# Tuning an antibody Fv against a HicB family antitoxin

The target is a type II toxin-antitoxin system HicB family antitoxin from Bacillota: MRYRKYIGTVEFSGEDNCFFGKVIGIKSLLSYEGKFMEDLKKDFQCVVDDYLEDCKERGVTPEQPYNEFLDV

The starting Fv, numbered sequentially along each chain: VH: EVQLVESGAEVKKPGSSVKVSCKASGDTFSTSAFSWVRQAPGQGLEWMGGIITSRDYTNYAQKFQGRVTITADESTSTAYMELSSLRSEDTAVYYCARLENVGKSEYRLRLGMGVWGQGTTVTVSS VL: QSALTQPASVSGSLGQSVTISCTGSSSDKRKSRRFSWYQQHPGKAPNLMIYDDTRYSGVSNRFSGSKSGNTASLTISGLQAEDEADYYCSSHFSFVRHVFGGGTKLTVL

In silico complex, binder last:
């Protein structure tokens, strides 16, 4: 998934019966989840928006992901 | 089980620094994340900052930015918090806490401060 | 400095239920925030009770958490004397950065 230049993984947990993921290519740990794919996408976008707003509020430059995906 | 043991109580003069240690025992340290939380006498909890050891990533509360340094030493399984330019308002109990995944899956991160040290009393007086 | 508002105190009788509220600032537009609840007895370290609506391991089912809009709630049913403590809400949008509310003293009558 991609939103505002950030790239996030999409995974499914059979044990939790939900989708989940994390933003890659940055040191901050931004994770998200959703029961359905639509919920996952919404949570991913909210987490990115909230991260950017937190950086603005603190007066810090947001981390930018690598030019390429991180392999992991 | 993971246990966190903090260093002993300290009495400091204004303008000095204090470095509180937090040794993790029972489990591995290498992939842990830690927070430091303080509590002044009769006051509430105040988050100071945290570290993700595997990512060499620190984040500090704005109030403490420039005065606090949080580090980890994997070889001794110890996290540290150093607070500089001490003043009487810094008199408090300083807790370390380990963030734990409270979810069922290691990939679905729901991180809370699940394991706490006993607290370190730091008194700043002349 | 806290952006979370809790009542300074609440009280309830033995066996009854009580709810402690935690409200984020109305100017905070961040919507992915997660809430947790901590219990602290005098002279002790805090204990994690609830992460969002999930009880931490070993926490009685008398404790439950919920959220509606910008307000998180901790409900304690079947009040017991041992529930008398300070209760702190915490919010975070990532696991590293946390903010605590001012705390609520629960008195059991």
């Amino acid at each position: 998934m991609r939103y505002r230049k950030y790239i996030g993984t999409v995974e499914f947990s059979g044990e939790d019966n939900c989708f989940f993921g994390k933003v890659i290519g940055i040191k901050s740990l931004l994770s998200y989840e959703g029961k359905f794919m639509e919920d996952l996408k919404k949570d991913f976008q909210c987490v990115v928006d909230d991260y950017l707003e937190d950086c603005k509020e603190r007066g810090v430059t947001p981390e930018q992901p690598y030019n390429e995906f991180l392999d992991v | 089980e993971v246990q966190l043991v903090e260093s002993g109580a300290e009495v400091k003069k204004p303008g000095s620094s204090v470095k509180v240690s937090c040794k993790a025992s029972g489990d591995t340290f290498s992939t842990s994340a830690f927070s430091w939380v303080r509590q002044a006498p009769g006051q509430g909890l105040e988050w100071m900052g945290g570290i993700i050891t595997s990512r060499d990533y620190t984040n500090y509360a704005q109030k403490f930015q420039g005065r606090v340094t949080i580090t980890a030493d994997e070889s001794t399984s110890t996290a540290y918090m150093e607070l500089s330019s001490l003043r009487s308002e810094d008199t408090a109990v300083y807790y370390c806490a380990r963030l734990e995944n409270v979810g069922k899956s290691e990939y679905r991160l729901r991180l809370g401060m699940g394991v706490w040290g006993q607290g370190t009393t730091v008194t700043v007086s002349s | 400095q806290s952006a979370l508002t809790q009542p300074a105190s609440v009280s309830g009788s033995l066996g009854q239920s009580v709810t402690i509220s935690c409200t984020g600032s109305s100017s905070d537009k961040r919507k992915s925030r997660r809430f947790s609840w901590y219990q602290q007895h005098p002279g002790k370290a805090p204990n994690l009770m609830i992460y969002d609506d999930t009880r931490y391991s070993g926490v009685s089912n008398r404790f439950s958490g919920s959220k509606s809009g910008n307000t998180a709630s901790l409900t304690i049913s079947g009040l017991q004397a041992e529930d008398e403590a300070d209760y702190y809400c915490s919010s975070h949008f990532s696991f590293v950065r946390h903010v605590f509310g001012g705390g609520t003293k629960l008195t059991v009558l």

All structures and binding changes here are computed predictions, not measurements.

## Trial 1: VH Ile52Tyr + VL Arg30Tyr + VL Phe93Thr

Binding after these mutations is predicted to be about the same. VH Tyr52 still rests on target Leu29. VL Tyr30 trades a salt bridge with target Asp54 for hydrogen bonds to Asp54 and Glu57, while VL Thr93 loses contact. Gains and losses may cancel, and the starting Fv remains the working design.

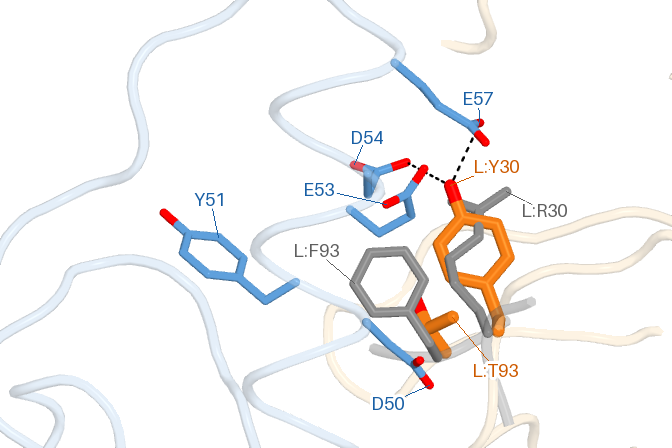
VL Arg30Tyr + VL Phe93Thr near target Asp50, Asp54 and Glu57, with old side chains gray, new ones orange and target residues blue. The close-ups each come from a single predicted structure, whose polar contacts are dashed; the text goes by what most predictions agree on, which may be fewer bonds.

## Trial 2: VL Phe93Tyr

Swapping in tyrosine is expected to leave the Fv a far weaker binder. VL Phe93 lies against target Asp50 and Asp54, where an added hydroxyl may not fit. The variant cannot be placed reliably, so that explanation is tentative.

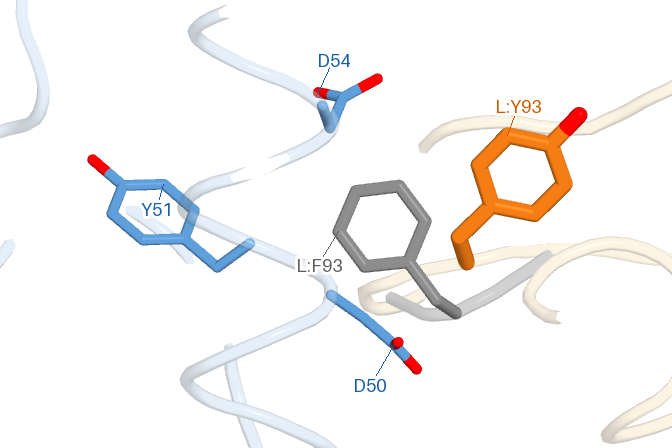
VL Phe93Tyr beside target Asp50, Tyr51 and Asp54.

## Trial 3: VH Arg108Val

Swap in valine and the Fv ends up a stronger predicted binder. The salt bridge to target Glu33 goes, but valine nestles against Asp16, Cys18, Phe20 and Glu33, and VH Ser105 gains a hydrogen bond to target Asp16. A compact nonpolar side chain seems to seat the loop better. The mutation joins the working design.

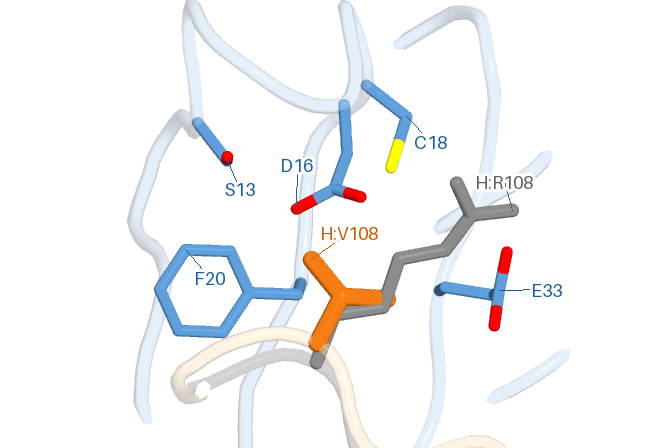
VH Arg108Val among target Asp16, Cys18, Phe20 and Glu33.

## Trial 4: VH Tyr107Ile + VL Arg34Ile

Binding after this pair is modelled as far weaker, with no dependable structure. Previously, VH Tyr107 met target Phe20 and VL Arg34 formed a salt bridge with target Asp43. Losing that charge pair is a plausible cause, though neither mutation is tested alone.

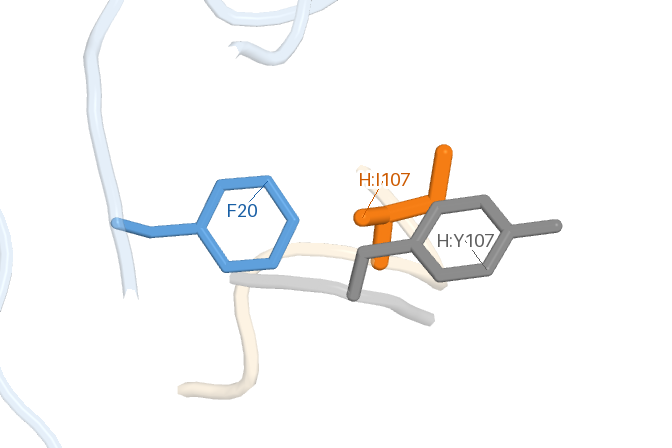
VH Tyr107Ile beside target Phe20.

## Trial 5: VH Arg55Tyr + VH Tyr57Gln + VL Phe95Lys

Swapping in these three is predicted to leave a weaker binder. VH Tyr55 loses arginine's hydrogen bonds to the backbone of target Ile26 and Lys27, and VH Gln57 only grazes target Lys27 and Ser28. VL Lys95 meets target Ser31 instead of Leu29. A looser hold on this target loop probably contributes.

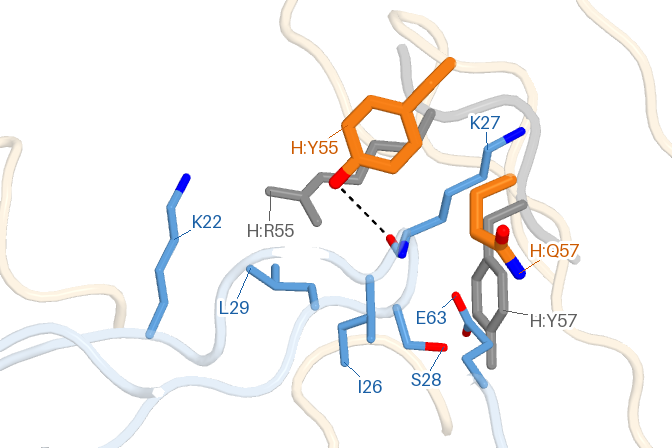
VH Arg55Tyr + VH Tyr57Gln along target Ile26 to Leu29.

## Trial 6: VH Ser105Asn + VH Arg110Ser

Swap in this pair and the Fv ends up a far weaker binder in the model. The hydrogen bond from VH Ser105 to target Asp16 disappears, as does the salt bridge from VH Arg110 to target Glu33. The Fv shifts and VH Val108 loses most of its packing, suggesting that one or both links anchor the loop.

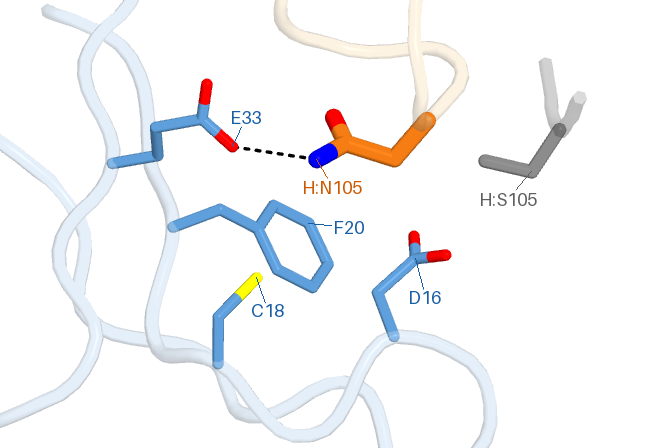
VH Ser105Asn near target Asp16, Phe20 and Glu33, with the old binder overlaid on the new pose.

## Trial 7: VH Tyr57Leu + VH Ser105Gly + VH Tyr107Trp

Binding after these mutations is computed to be far weaker. VH Leu57 loses target Lys27, VH Gly105 gives up target Glu15 and Asp16, and VH Trp107 stays on target Phe20 as the Fv moves. The missing serine hydroxyl may matter, but its effect is not isolated.

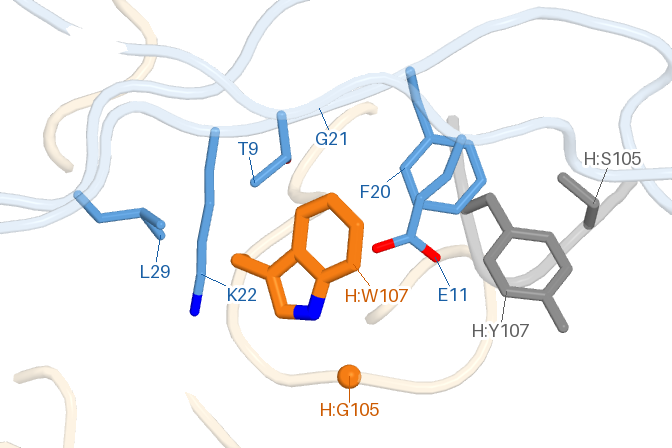
VH Tyr107Trp + VH Ser105Gly near target Phe20 and Lys22, with the old binder overlaid on the new pose.

## Trial 8: VH Gly103Ser + VL Phe95Asn + VL Val96Asp

Swapping in this trio is expected to leave a far stronger binder. The mutated sites explain little: VH Ser103 skims target Asp16, VL Asn95 touches target Leu29 more lightly than phenylalanine did, and VL Asp96 makes no lasting contact. The benefit may be indirect, since VH Ile52 now meets target Leu29 and VH Arg110 gains a salt bridge to target Asp16. All three are kept.

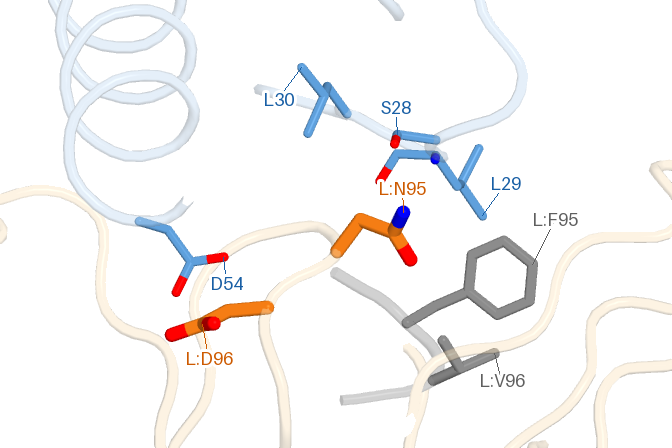
VL Phe95Asn + VL Val96Asp near target Leu29 and Leu30, with the old binder overlaid on the new pose.

## Trial 9: VH Tyr107Glu + VL Ser32Tyr

Swap in these two and predicted binding ends up stronger. VH Glu107 still lies against target Phe20, so that contact needs no ring. VL Tyr32 gives up serine's contacts, including hydrogen bonds to target Asp50. New packing elsewhere, VH Gln62 on target Arg58 and VL Lys29 on target Glu53, may compensate. Both mutations are carried forward.

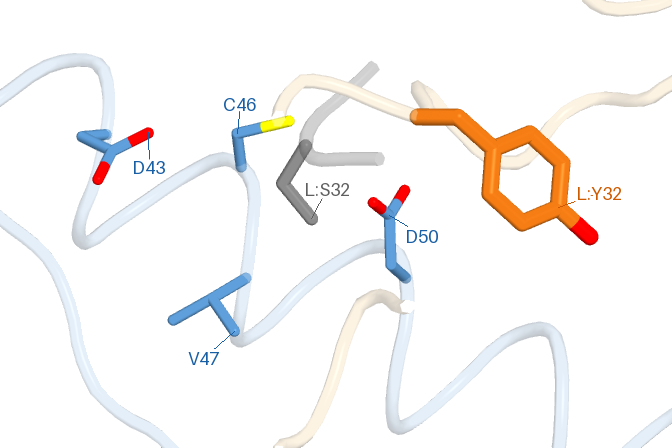
VL Ser32Tyr near target Cys46, Val47 and Asp50.

## Trial 10: VH Ala33Ile

Binding after this mutation is predicted to be about the same. Alanine makes no stable contact and isoleucine only brushes target Leu29, apparently too lightly to matter. The working design keeps alanine.

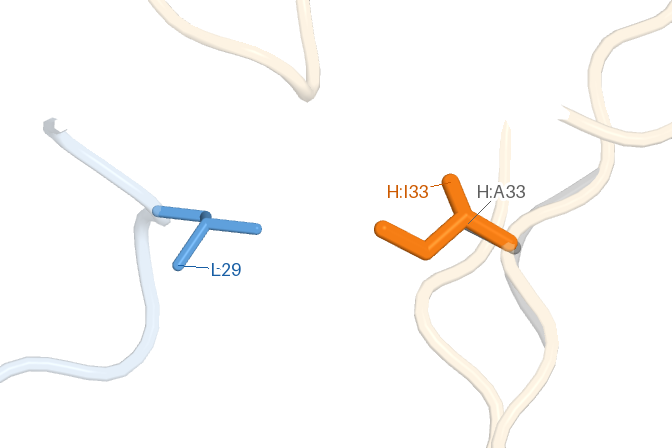
VH Ala33Ile near target Leu29.

## Trial 11: VL Arg33Gln

Swapping in glutamine is expected to leave a far weaker binder. VL Arg33 forms a salt bridge with target Asp43 and leans on Cys46, whereas neutral glutamine does neither. This part of the target helix appears to need a positive partner.

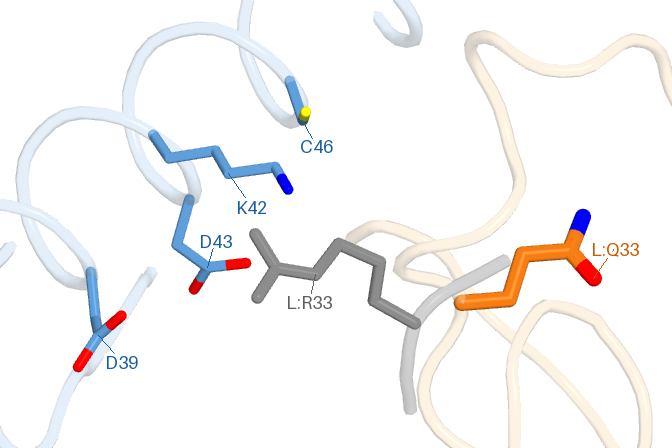
VL Arg33Gln beside target Asp43 and Cys46.

## Trial 12: VH Ser105Tyr

Swap in tyrosine and modelled binding ends up far weaker. The ring reaches target Ser13, Asp16 and Phe20, but serine's hydrogen bonds to Asp16 vanish, and VH Val108 loses target Asp16 and Cys18. The extra bulk probably disturbs a close fit.

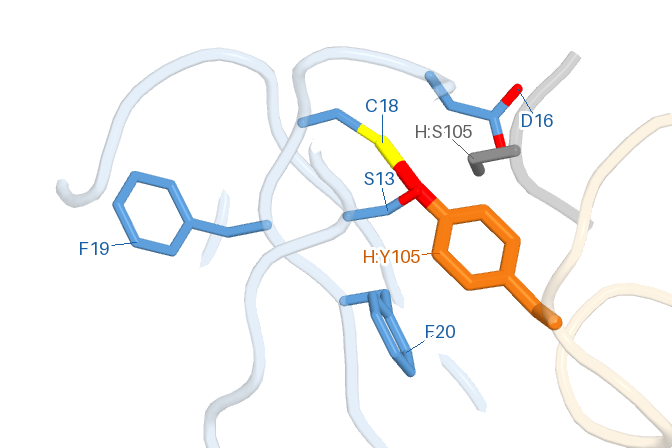
VH Ser105Tyr near target Ser13, Asp16 and Phe20, with the old binder overlaid on the new pose.

## Trial 13: VH Val108Asp + VL Arg30Lys + VL Asn95Met

Binding after these mutations is computed to be weaker. VH Asp108 brings negative charge close to target Asp16 and Glu33, where repulsion is likely. VL Lys30 keeps the salt bridge to target Glu57 but not Asp54, and VL Met95 loses a hydrogen bond that asparagine now makes to target Ser31. Each could contribute.

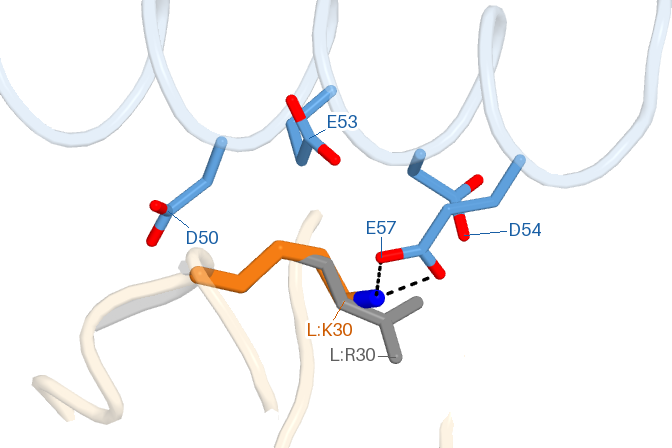
VL Arg30Lys beside target Asp54 and Glu57.

## Trial 14: VL Arg33Lys + VL Arg97Thr

Swapping in this pair is predicted to leave a weaker binder. VL Lys33 preserves the contacts with target Asp43 and Cys46, while the short, neutral VL Thr97 loses a salt bridge to target Asp54. That loss is the likelier cause, though it is not tested separately.

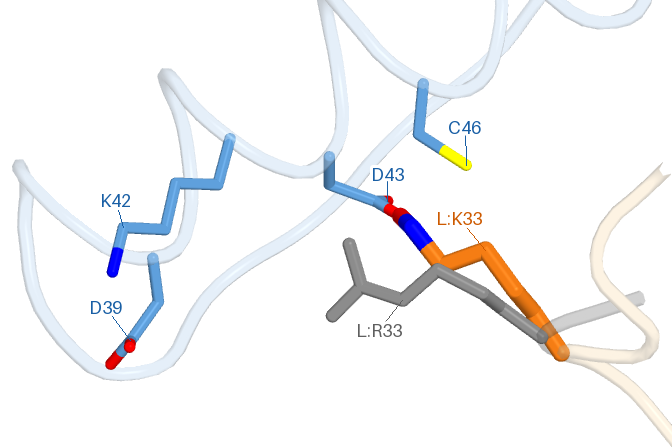
VL Arg33Lys beside target Asp43 and Cys46.

## Trial 15: VH Lys104His

Swap in histidine and the Fv ends up a far weaker predicted binder. VH Lys104 lies along target Glu15 and hydrogen-bonds through its backbone to target Asp16. Histidine merely grazes target Phe20, and the Fv repositions. A flexible, positive side chain may better suit this acidic loop.

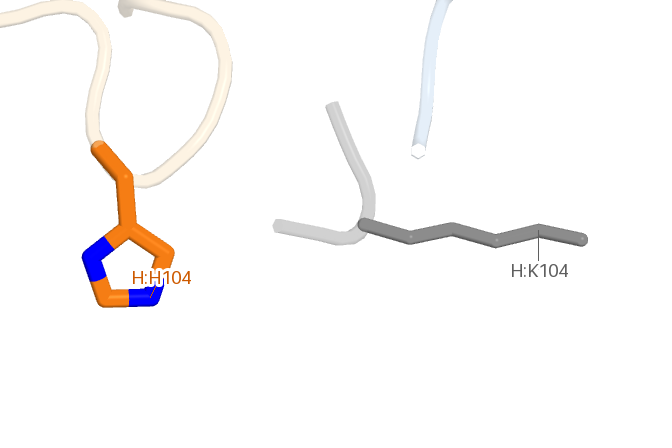
VH Lys104His, with the old binder overlaid on the new pose.

## Trial 16: VH Arg110Asn

Binding after this mutation is expected to be far weaker. Asparagine loses arginine's salt bridges to target Asp16 and Glu33, and the backbones of VH Lys104 and VH Ser105 release target Asp16. Arginine thus seems to hold its neighbors in place too.

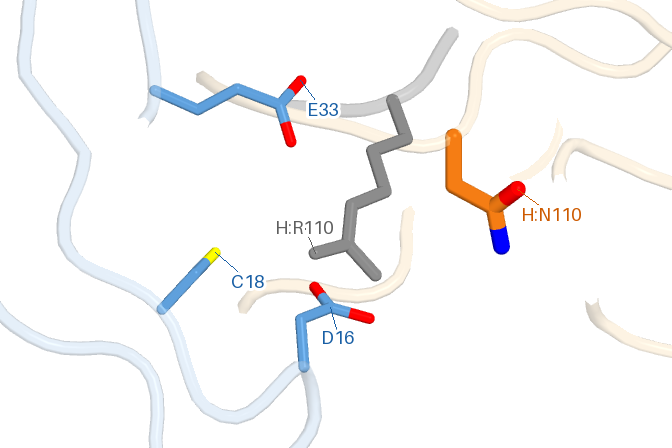
VH Arg110Asn near target Asp16, Cys18 and Glu33.

## The resulting design

The best design carries VH Gly103Ser + VH Tyr107Glu + VH Arg108Val + VL Ser32Tyr + VL Phe95Asn + VL Val96Asp. It has a confidently modelled interface and is predicted to bind far more strongly than the starting Fv.

Its sequence: VH: EVQLVESGAEVKKPGSSVKVSCKASGDTFSTSAFSWVRQAPGQGLEWMGGIITSRDYTNYAQKFQGRVTITADESTSTAYMELSSLRSEDTAVYYCARLENVSKSEEVLRLGMGVWGQGTTVTVSS VL: QSALTQPASVSGSLGQSVTISCTGSSSDKRKYRRFSWYQQHPGKAPNLMIYDDTRYSGVSNRFSGSKSGNTASLTISGLQAEDEADYYCSSHFSNDRHVFGGGTKLTVL

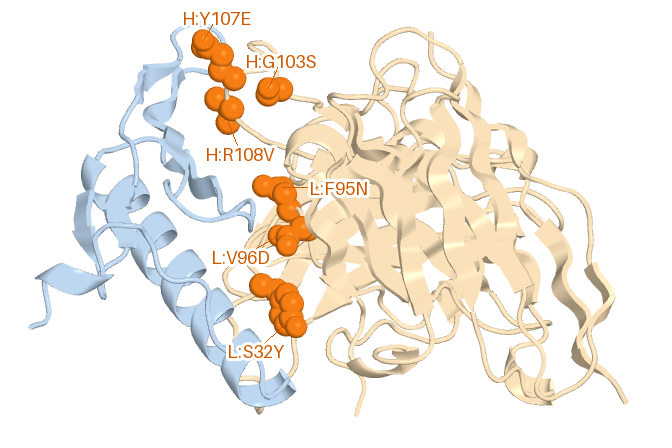
The whole complex, with the target pale blue, the binder pale orange and side chains that differ from the start as orange spheres.

## What this target wants

The predictions favor positive side chains facing two acidic surfaces. VH Arg110 pairs with target Asp16 and Glu33, with VH Lys104 nearby. Along the target helix, VL Arg33 and VL Arg34 pair with Asp43, while VL Arg30 and VL Arg97 pair with Asp54. Of these, single mutations support VH Lys104, VH Arg110 and VL Arg33.

They also favor a close fit: small, hydrogen-bonding serine at VH 105, compact nonpolar valine at VH 108, and phenylalanine over tyrosine at VL 93. Combined mutations suggest keeping VH Arg55 and VH Tyr57 against the target loop around Lys27.

Avoid neutralizing the positive anchors, adding bulk at VH 105 and, probably, placing an acid at VH 108. Still, judge each salt bridge in context, since predicted binding improves when VH Arg108 gives way to valine.